The target is a CARD domain-containing protein from Bursaphelenchus.

Target sequence: MNITEHSAEIPLNPSRQQLEHEKSLNMERVRKQLTDVNIRDLVPTLVARQVLRTYEMSTVYSKTDPDGQLDKLIELLRTRNHWLGPLIDALIRSGQTTVAENLLRHTQSEM

Starting binder sequence: SEEEEEDERAARALLRPFVNILRRDLRSQLEELDGGGGEAVVERLFREFRDAVKRMRRHLMDKLRRRRRRRRQ

Predicted complex (target, then binder):
Amino acid sequence: MNITEHSAEIPLNPSRQQLEHEKSLNMERVRKQLTDVNIRDLVPTLVARQVLRTYEMSTVYSKTDPDGQLDKLIELLRTRNHWLGPLIDALIRSGQTTVAENLLRHTQSEM
Amino acid sequence: SEEEEEDERAARALLRPFVNILRRDLRSQLEELDGGGGEAVVERLFREFRDAVKRMRRHLMDKLRRRRRRRRQ
């Protein structure tokens, strides 16, 4: 009966609800970091990197305001297995390098 | 120089997690192809990986060099 390998300070088995909450917070933080980014500048790279399909690009562009475009992008990213690297690269290519670095540091610690 | 080595070490510290993310993404993309993409598609994926790393490294090094130059003025 040893507890030497498990700290009492750290939960051994986080609940499913806690993990889902942490995932939701992570995407909310990503959204906040993108608030001032022109989402239209990111989409072509995401399509080229096969994160988004062409018809999904159209659904993002169909939103008439920046917040709507961002909300749609976040919705689509939630359904992908590989989006973080391409998103950061798209930010670098579009000149949003500070946002890319902040996103990398934030999501690295959360993931 | 020692200052350049420090800049390179600092850049590498941010670059390493980015490379890890890109490697995971590349693995996922290759698994989605399941051998069906052919050599040209595979080569493009590795090229995009390499180019993304180079872009981030250049950015980080340029940023660190600009900060050092301003301090010397």
């Amino acid at each position: 009966m040893n507890i030497t390998e498990h700290s009492a300070e750290i939960p051994l088995n986080p609940s499913r609800q806690q993990l889902e909450h942490e995932k939701s917070l992570n995407m909310e933080r990503v959204r906040k970091q993108l608030t001032d980014v022109n989402i239209r500048d990111l989409v072509p790279t995401l399509v080229a990197r096969q994160v988004l399909r062409t018809y999904e690009m159209s659904t993002v562009y169909s939103k008439t305001d920046p917040d709507g475009q961002l909300d749609k992008l976040i919705e689509l990213l939630r359904t992908r297995n590989h989006w973080l690297g391409p998103l950061i690269d798209a930010l670098i290519r579009s000149g949003q390098t500070t946002v890319a670095e902040n996103l990398l540091r934030h999501t690295q610690s959360e993931m | 120089s020692e200052e350049e080595e420090e800049d390179e070490r600092a850049a590498r510290a941010l670059l390493r997690p980015f490379v890890n993310i890109l490697r995971r993404d590349l693995r996922s993309q290759l698994e989605e192809l399941d051998g069906g993409g052919g050599e040209a598609v595979v080569e493009r994926l590795f090229r995009e990986f390499r180019d993304a790393v180079k872009r981030m490294r250049r950015h980080l090094m340029d940023k660190l060099r600009r900060r050092r130059r301003r301090r010397r003025q």

All structures and binding outcomes here are computed predictions, not measurements.

## Candidate 1

Problem: My colleague thinks that p.Ala13Arg with p.Glu48Asp weakens predicted binding relative to the starting binder. Is that true?

Solution: No, predicted binding is stronger, and this candidate becomes the incumbent, the best design so far and the base for further edits. Binder position 13, in helix 1, has no lasting target contact as alanine or arginine. In helix 2, the shorter Asp48 retains glutamate's packing and salt bridge with target Arg49. The contacts do not explain the gain, and neither edit can be credited alone.

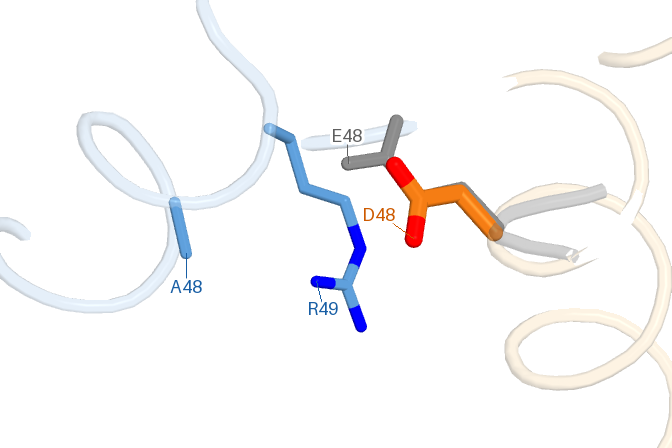
The p.Glu48Asp site by target Ala48 and Arg49, with the old binder laid onto the new pose (old side chain gray, new orange, target residues blue). The close-ups each come from a single predicted structure, whose polar contacts are dashed; the discussion ignores those that don't recur across predictions.

## Candidate 2

Problem: Rank p.Phe46Tyr against the incumbent: which is predicted to bind more strongly?

Solution: Neither; they look equivalent, and the incumbent stays. Binder Phe46, in helix 2, rests against target Ile3. Tyrosine keeps the aromatic ring and adds a hydroxyl but makes no persistent target contact, suggesting that the Ile3 contact is dispensable.

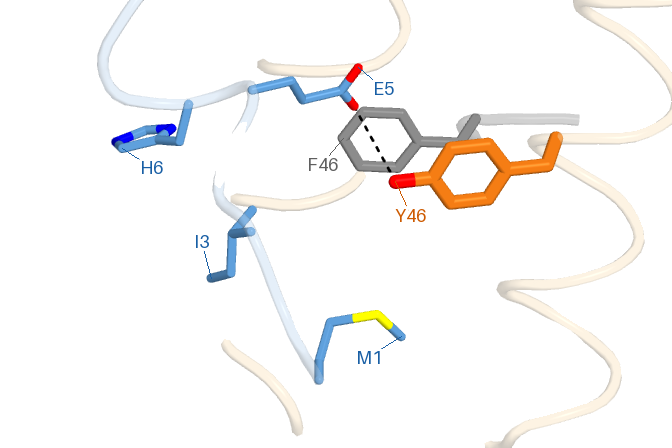
The p.Phe46Tyr site with target Met1, Ile3, Glu5 and His6.

## Candidate 3

Problem: Give me a call on p.Arg44Trp: keep, cut, or indifferent?

Solution: Cut; predicted binding worsens greatly. Binder Arg44, in helix 2, only grazes target Gln50, yet with tryptophan the binder cannot be placed reliably. So light a contact hardly explains the loss; the bulky ring may be difficult to accommodate at this polar spot.

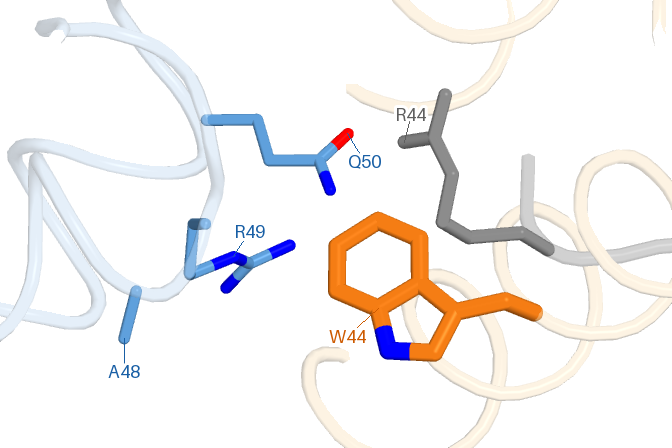
The p.Arg44Trp site with target Ala48, Arg49 and Gln50.

## Candidate 4

Problem: Can p.Met56Gln be regarded as beneficial for predicted engagement of the target?

Solution: No, it is predicted to be highly detrimental. Binder Met56, in helix 2, lies against target Ile92, whereas the glutamine variant yields no trustworthy arrangement of the complex. Glutamine is similar in length, so the likely trouble is its polar amide facing a hydrophobic side chain.

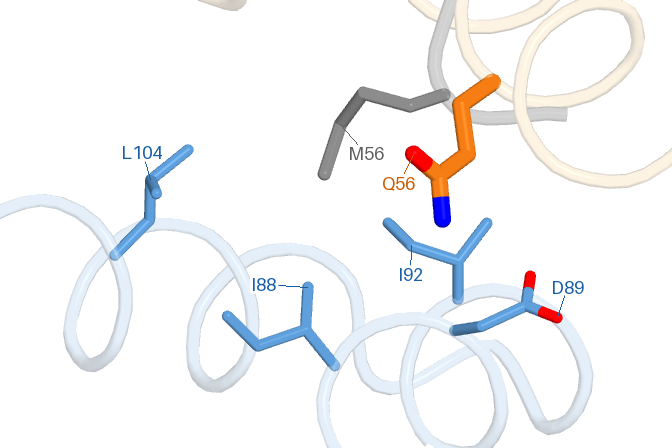
The p.Met56Gln variant laid onto the earlier pose, with target Ile88, Asp89, Ile92 and Leu104.

## Candidate 5

Problem: Is predicted binding diminished in the p.His59Tyr variant?

Solution: Yes, it is diminished. Binder His59, in helix 2, touches target Ile92, Thr97 and Glu101 and hydrogen-bonds to Glu101. Tyrosine preserves all of this except the Ile92 contact. Its larger ring probably fits less well, even though it can still donate the hydrogen bond.

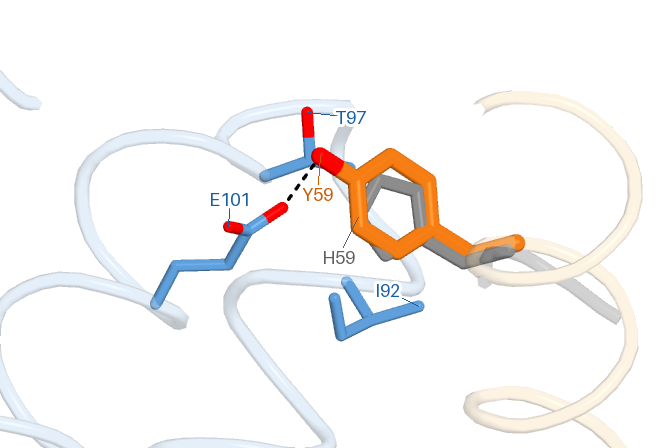
The p.His59Tyr site with target Ile92, Thr97 and Glu101.

## Candidate 6

Problem: Is p.Ile21Gly expected to bind more poorly than the incumbent, as my colleague thinks?

Solution: Yes, predicted binding is far poorer. Binder Ile21, in helix 1, makes a hydrophobic contact with target Leu84; with glycine, no dependable pose emerges. Glycine removes the side chain and tends to loosen helices, and either effect could contribute.

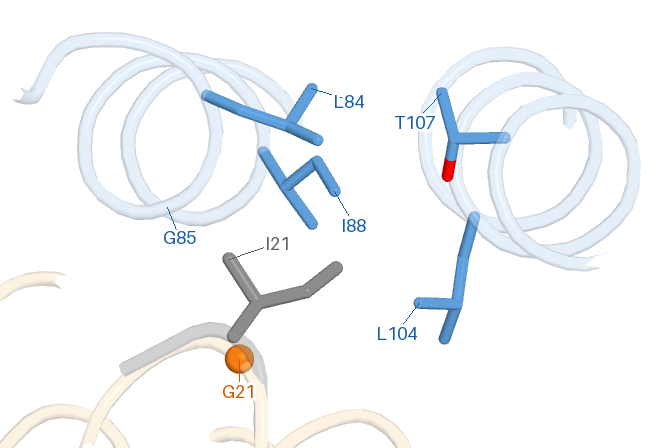
The p.Ile21Gly variant laid onto the earlier pose, with target Leu84, Gly85, Ile88, Leu104 and Thr107.

## Candidate 7

Problem: Rank p.Phe18Leu against the incumbent: which has the stronger modelled binding?

Solution: The incumbent, by a wide margin. Binder Phe18, in helix 1, spans target Gly85, Ile88 and Leu104, while the leucine variant's placement is uncertain. Hydrophobicity alone seems insufficient: this patch probably needs the reach and flat face of the ring.

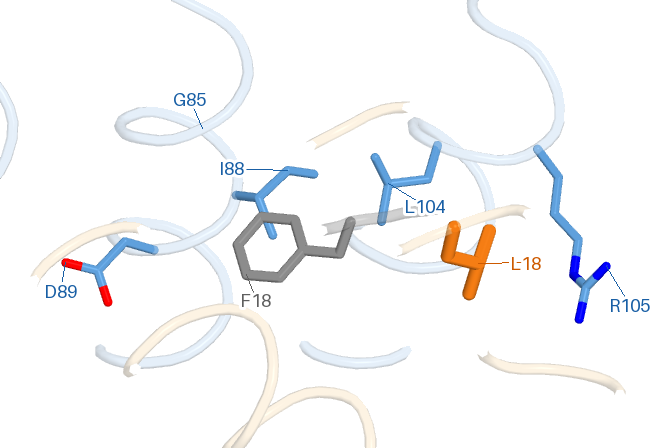
The p.Phe18Leu site with target Gly85, Ile88, Asp89, Leu104 and Arg105.

## Candidate 8

Problem: What is your call on p.Phe18Met: keep, cut, or indifferent?

Solution: Cut; computed binding is much worse. Binder Met18 retains target Leu104 and reaches Arg105, but gives up Gly85 and Ile88. The binder shifts: its Ile21 and Leu22 move onto target Leu104 as its Pro17 leaves, Leu22 loses target Gly85, and its Glu32 replaces Asp25 against target His82. Together with the leucine result, this suggests that the phenyl ring holds helix 1 in register.

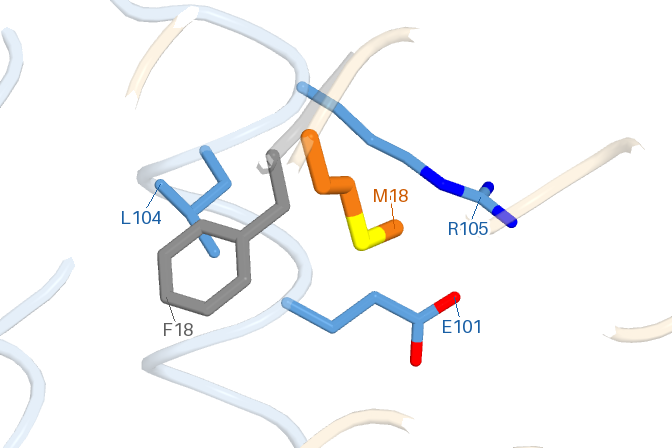
The p.Phe18Met site with target Glu101, Leu104 and Arg105, the old binder laid onto the new pose.

## Candidate 9

Problem: Does p.Arg55Tyr count as beneficial for modelled engagement?

Solution: No, it is strongly detrimental in the prediction. Binder Arg55, in helix 2, forms a salt bridge with target Asp89 and leans on Arg93, despite the nearby positive charges of target Arg49 and Arg93. Tyrosine removes both attraction and repulsion, and no convincing pose remains. The salt bridge plausibly outweighs the cost of the like charges.

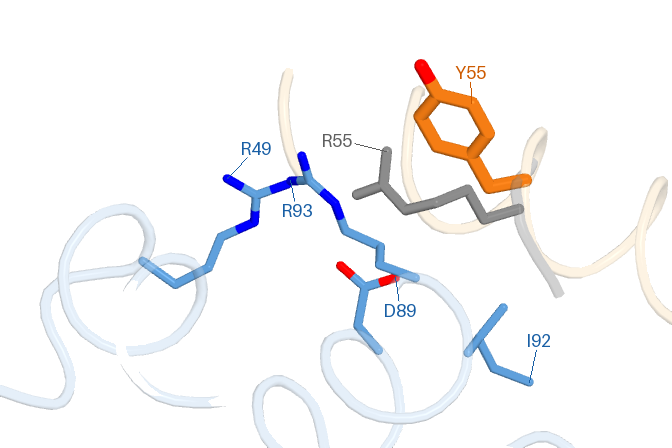
The p.Arg55Tyr variant laid onto the earlier pose, with target Arg49, Asp89, Ile92 and Arg93.

## Candidate 10

Problem: Does p.Phe46Arg diminish computed binding?

Solution: Yes, severely. Binder Arg46 loses phenylalanine's contact with target Ile3 and finds no stable replacement. Tyrosine loses that contact harmlessly, so the explanation probably lies elsewhere. An aromatic ring here may support the binder's own fold in a way that a charged side chain cannot.

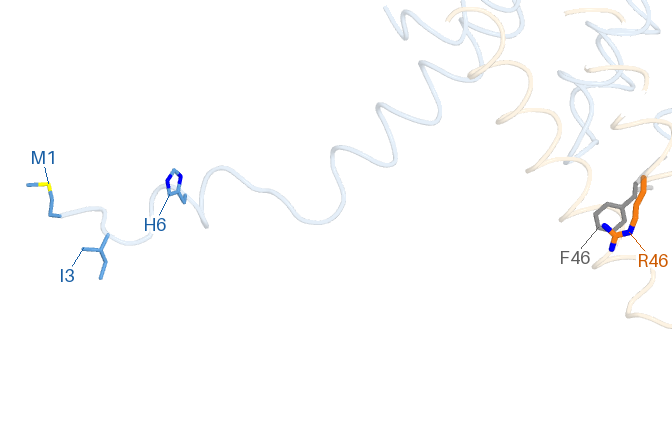
The p.Phe46Arg site with target Met1, Ile3 and His6.

## Candidate 11

Problem: My colleague expects p.Ile21Val to bind more poorly than the incumbent. What is your opinion?

Solution: The prediction agrees, and the loss is large. Binder Val21 still meets target Leu84, but the pose changes, and binder Arg44 gains a hydrogen bond to the backbone of target Ala48. Valine is only one carbon smaller; taken with glycine, it suggests that isoleucine's full reach helps seat the helix.

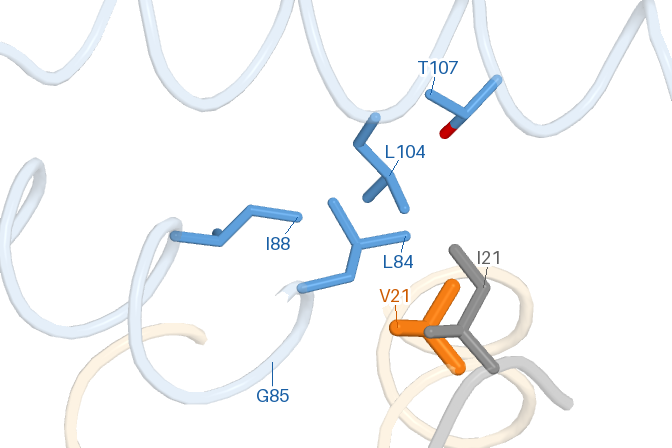
The p.Ile21Val site with target Leu84, Gly85, Ile88, Leu104 and Thr107.

## Candidate 12

Problem: Rank p.Leu22Ile plus p.Leu60Ile against the incumbent: which is expected to bind more strongly?

Solution: The incumbent, by far. Binder position 22, in helix 1, contacts target Gly85 either way, while position 60, in helix 2, loses a faint touch on target Glu101. These small changes do not explain the drop. Isoleucine branches closer to the backbone and may disturb helix packing, but the two edits' effects cannot be separated.

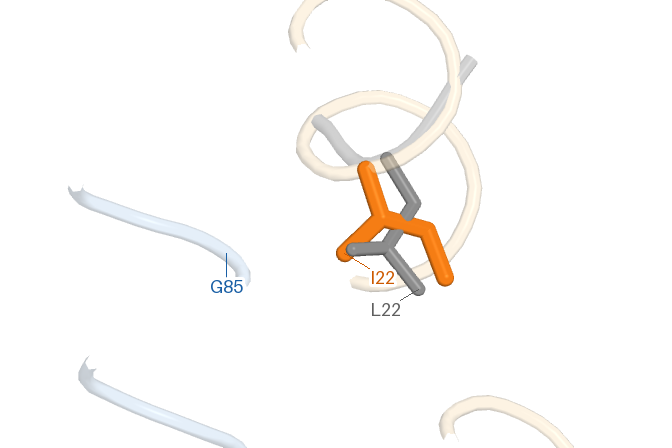
The p.Leu22Ile site with target Gly85.

## Candidate 13

Problem: Keep, cut, or indifferent: where does p.Ala10Glu fall?

Solution: Keep; predicted binding improves, making this the new incumbent. Binder position 10, in helix 1, has no sustained target contact before or after, so contacts do not account for the gain. Longer-range electrostatics or an effect on the helix itself is possible.

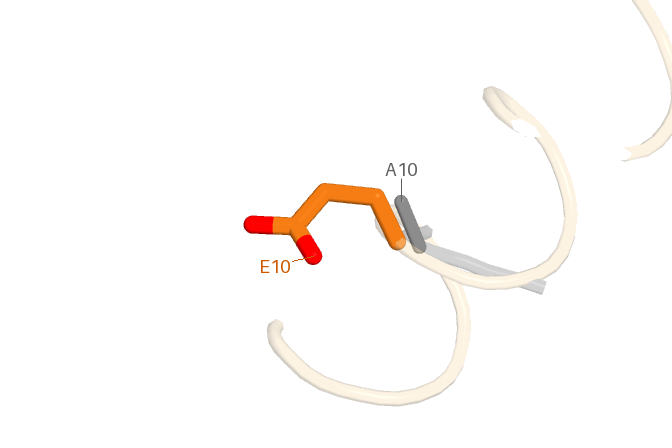
The p.Ala10Glu site, with no target residue near enough to draw.

## Candidate 14

Problem: Can p.Ala52Met be considered beneficial for predicted engagement?

Solution: Yes, it is beneficial and joins the incumbent. Binder Ala52, in helix 2, reaches only target Asp89, whereas methionine also lies against Arg49 and Pro86. Binder Arg44 and Arg55 gain packing with target Gln50 and Ile92, respectively. The long, flexible side chain appears to fill space that alanine leaves empty.

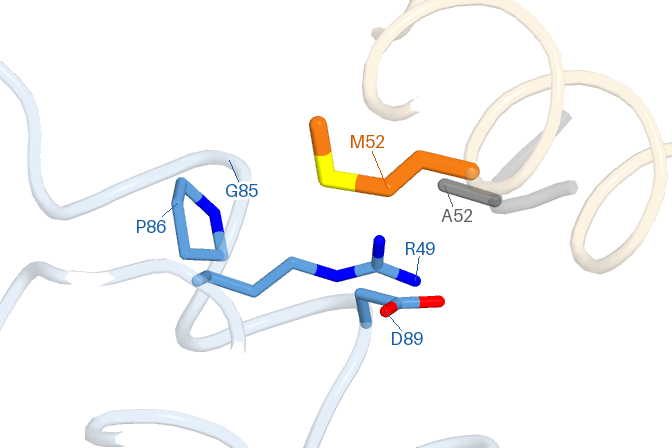
The p.Ala52Met site with target Arg49, Gly85, Pro86 and Asp89.

## Candidate 15

Problem: Is modelled binding reduced in the p.Leu60Thr variant?

Solution: Yes, greatly reduced. Both residues at binder position 60 merely brush target Glu101, but helix 1 changes partners. Binder Phe18 trades target Gly85 and Ile88 for Glu101, binder Leu22 loses target Gly85, and binder Ile21 gains target Leu104 and Gln108. Threonine, like isoleucine, branches near the backbone, and may alter how the binder's helices sit together.

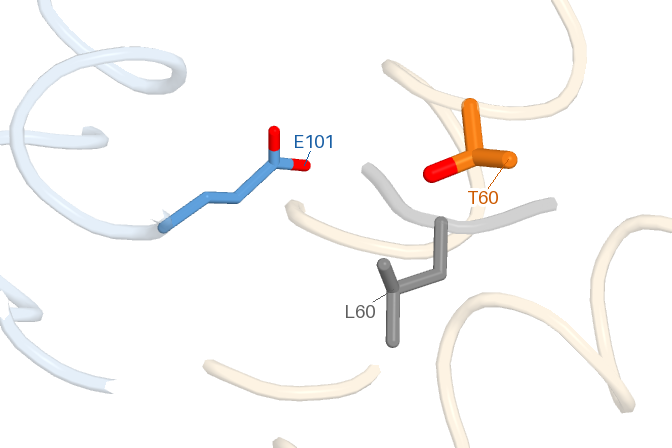
The p.Leu60Thr site with target Glu101.

## Candidate 16

Problem: Is it true, as my colleague suspects, that p.His59Glu weakens predicted binding?

Solution: Yes, and by a great deal. Binder His59 fits against target Ile92 and Thr97 and hydrogen-bonds to Glu101; with glutamate, the binder finds no reliable position. Repulsion from target Glu101 is a likely cause, consistent with the milder loss for uncharged tyrosine.

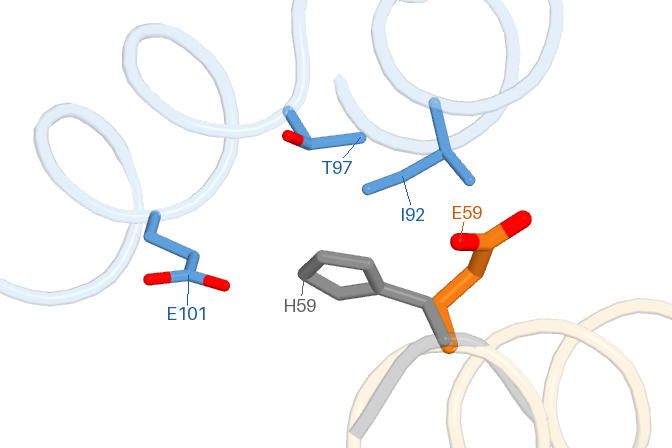
The p.His59Glu variant laid onto the earlier pose, with target Ile92, Thr97 and Glu101.

## Candidate 17

Problem: Which ranks higher for predicted binding, p.Arg44Thr or the incumbent?

Solution: Neither; they look comparable, so arginine stays. In the incumbent, binder Arg44 packs against and hydrogen-bonds to target Gln50, which threonine only skims. That bond seems to add little, and the earlier tryptophan penalty more likely reflects the large ring than the missing arginine.

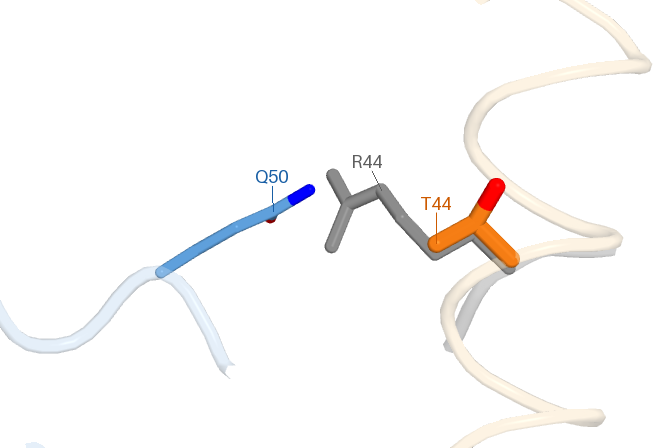
The p.Arg44Thr site with target Gln50.

## Candidate 18

Problem: Give me a call on p.Pro17Asn: keep, cut, or indifferent?

Solution: Indifferent; computed binding is flat, and proline stays. Binder Pro17, in helix 1, contacts target Leu104 and Gln108, while asparagine retains only Gln108. Binder Glu32 also loses its hydrogen bond to target His82. Gains may offset these losses: binder Glu10 forms a salt bridge with target Arg105, and binder Leu14 meets target Glu101 and Leu104.

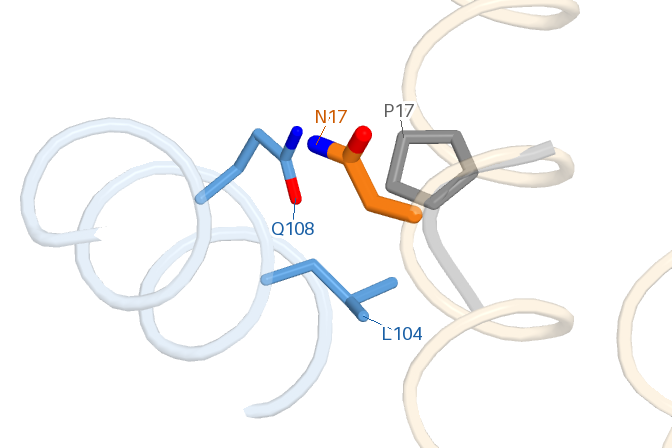
The p.Pro17Asn site with target Leu104 and Gln108.

## Candidate 19

Problem: Can p.Leu22Phe with p.Ser28Val be regarded as beneficial for predicted engagement?

Solution: No, the pair is predicted to be very detrimental. In helix 1, binder Phe22 keeps target Gly85 and adds Ile88, and binder Val28 rests on target Asn81 and His82, where serine scarcely reaches His82. Binder Phe18 trades target Gly85 for Glu101, and binder Ile21 gains target Leu104. Binder Asp25 gains a hydrogen bond to the target's Gly85 backbone, while binder Glu32 loses its bond to target His82. The new ring may crowd binder Phe18, though neither edit is tested alone.

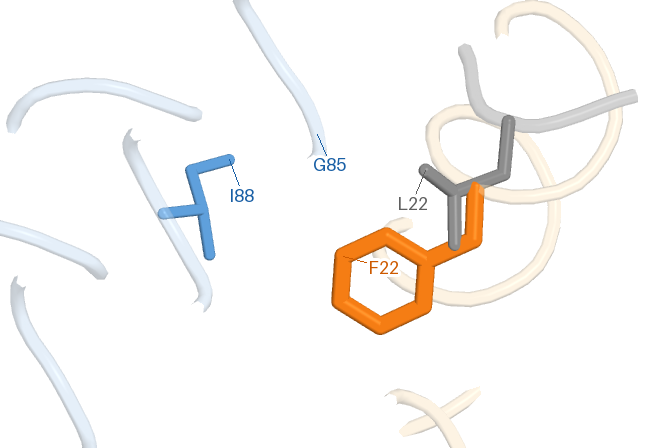
The p.Leu22Phe site with target Gly85 and Ile88.

## What the predictions favor

The best design overall is candidate 14, carrying p.Ala10Glu, p.Ala13Arg, p.Glu48Asp and p.Ala52Met. It is predicted to bind far better than the starting design, with a confidently modelled interface.

Final binder sequence: SEEEEEDEREARRLLRPFVNILRRDLRSQLEELDGGGGEAVVERLFRDFRDMVKRMRRHLMDKLRRRRRRRRQ

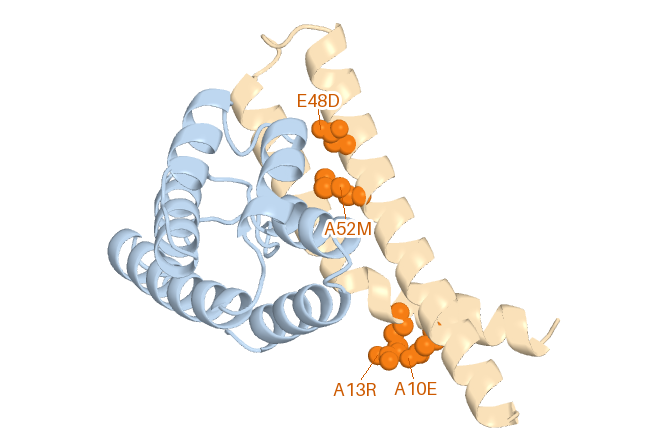
The whole final complex, target pale blue and binder pale orange, with side chains that differ from the start as orange spheres.

On binder helix 1, the predictions favor hydrophobic side chains of particular shapes: aromatic Phe18 across target Gly85, Ile88 and Leu104, and the full reach of Ile21 against target Leu84. On helix 2, they favor flexible, nonpolar Met52 by target Pro86 and Met56 on target Ile92. Around these sit complementary polar pairs: binder Asp48 with target Arg49, binder Arg55 with target Asp89, and binder His59 and the untested Lys63 with target Glu101.

Away from the main contacts, the favored binder has Glu10, an aromatic residue at 46 and leucine at 60, for reasons that remain uncertain. Binder positions 17 and 44 tolerate asparagine and threonine, respectively. The predictions disfavor smaller residues at binder positions 18 and 21, tryptophan at 44, arginine at 46, tyrosine at 55, a polar amide at 56, an acid or a larger ring at 59, and threonine at 60. Binder Leu22 is safest retained, although both of its replacements come paired with another edit.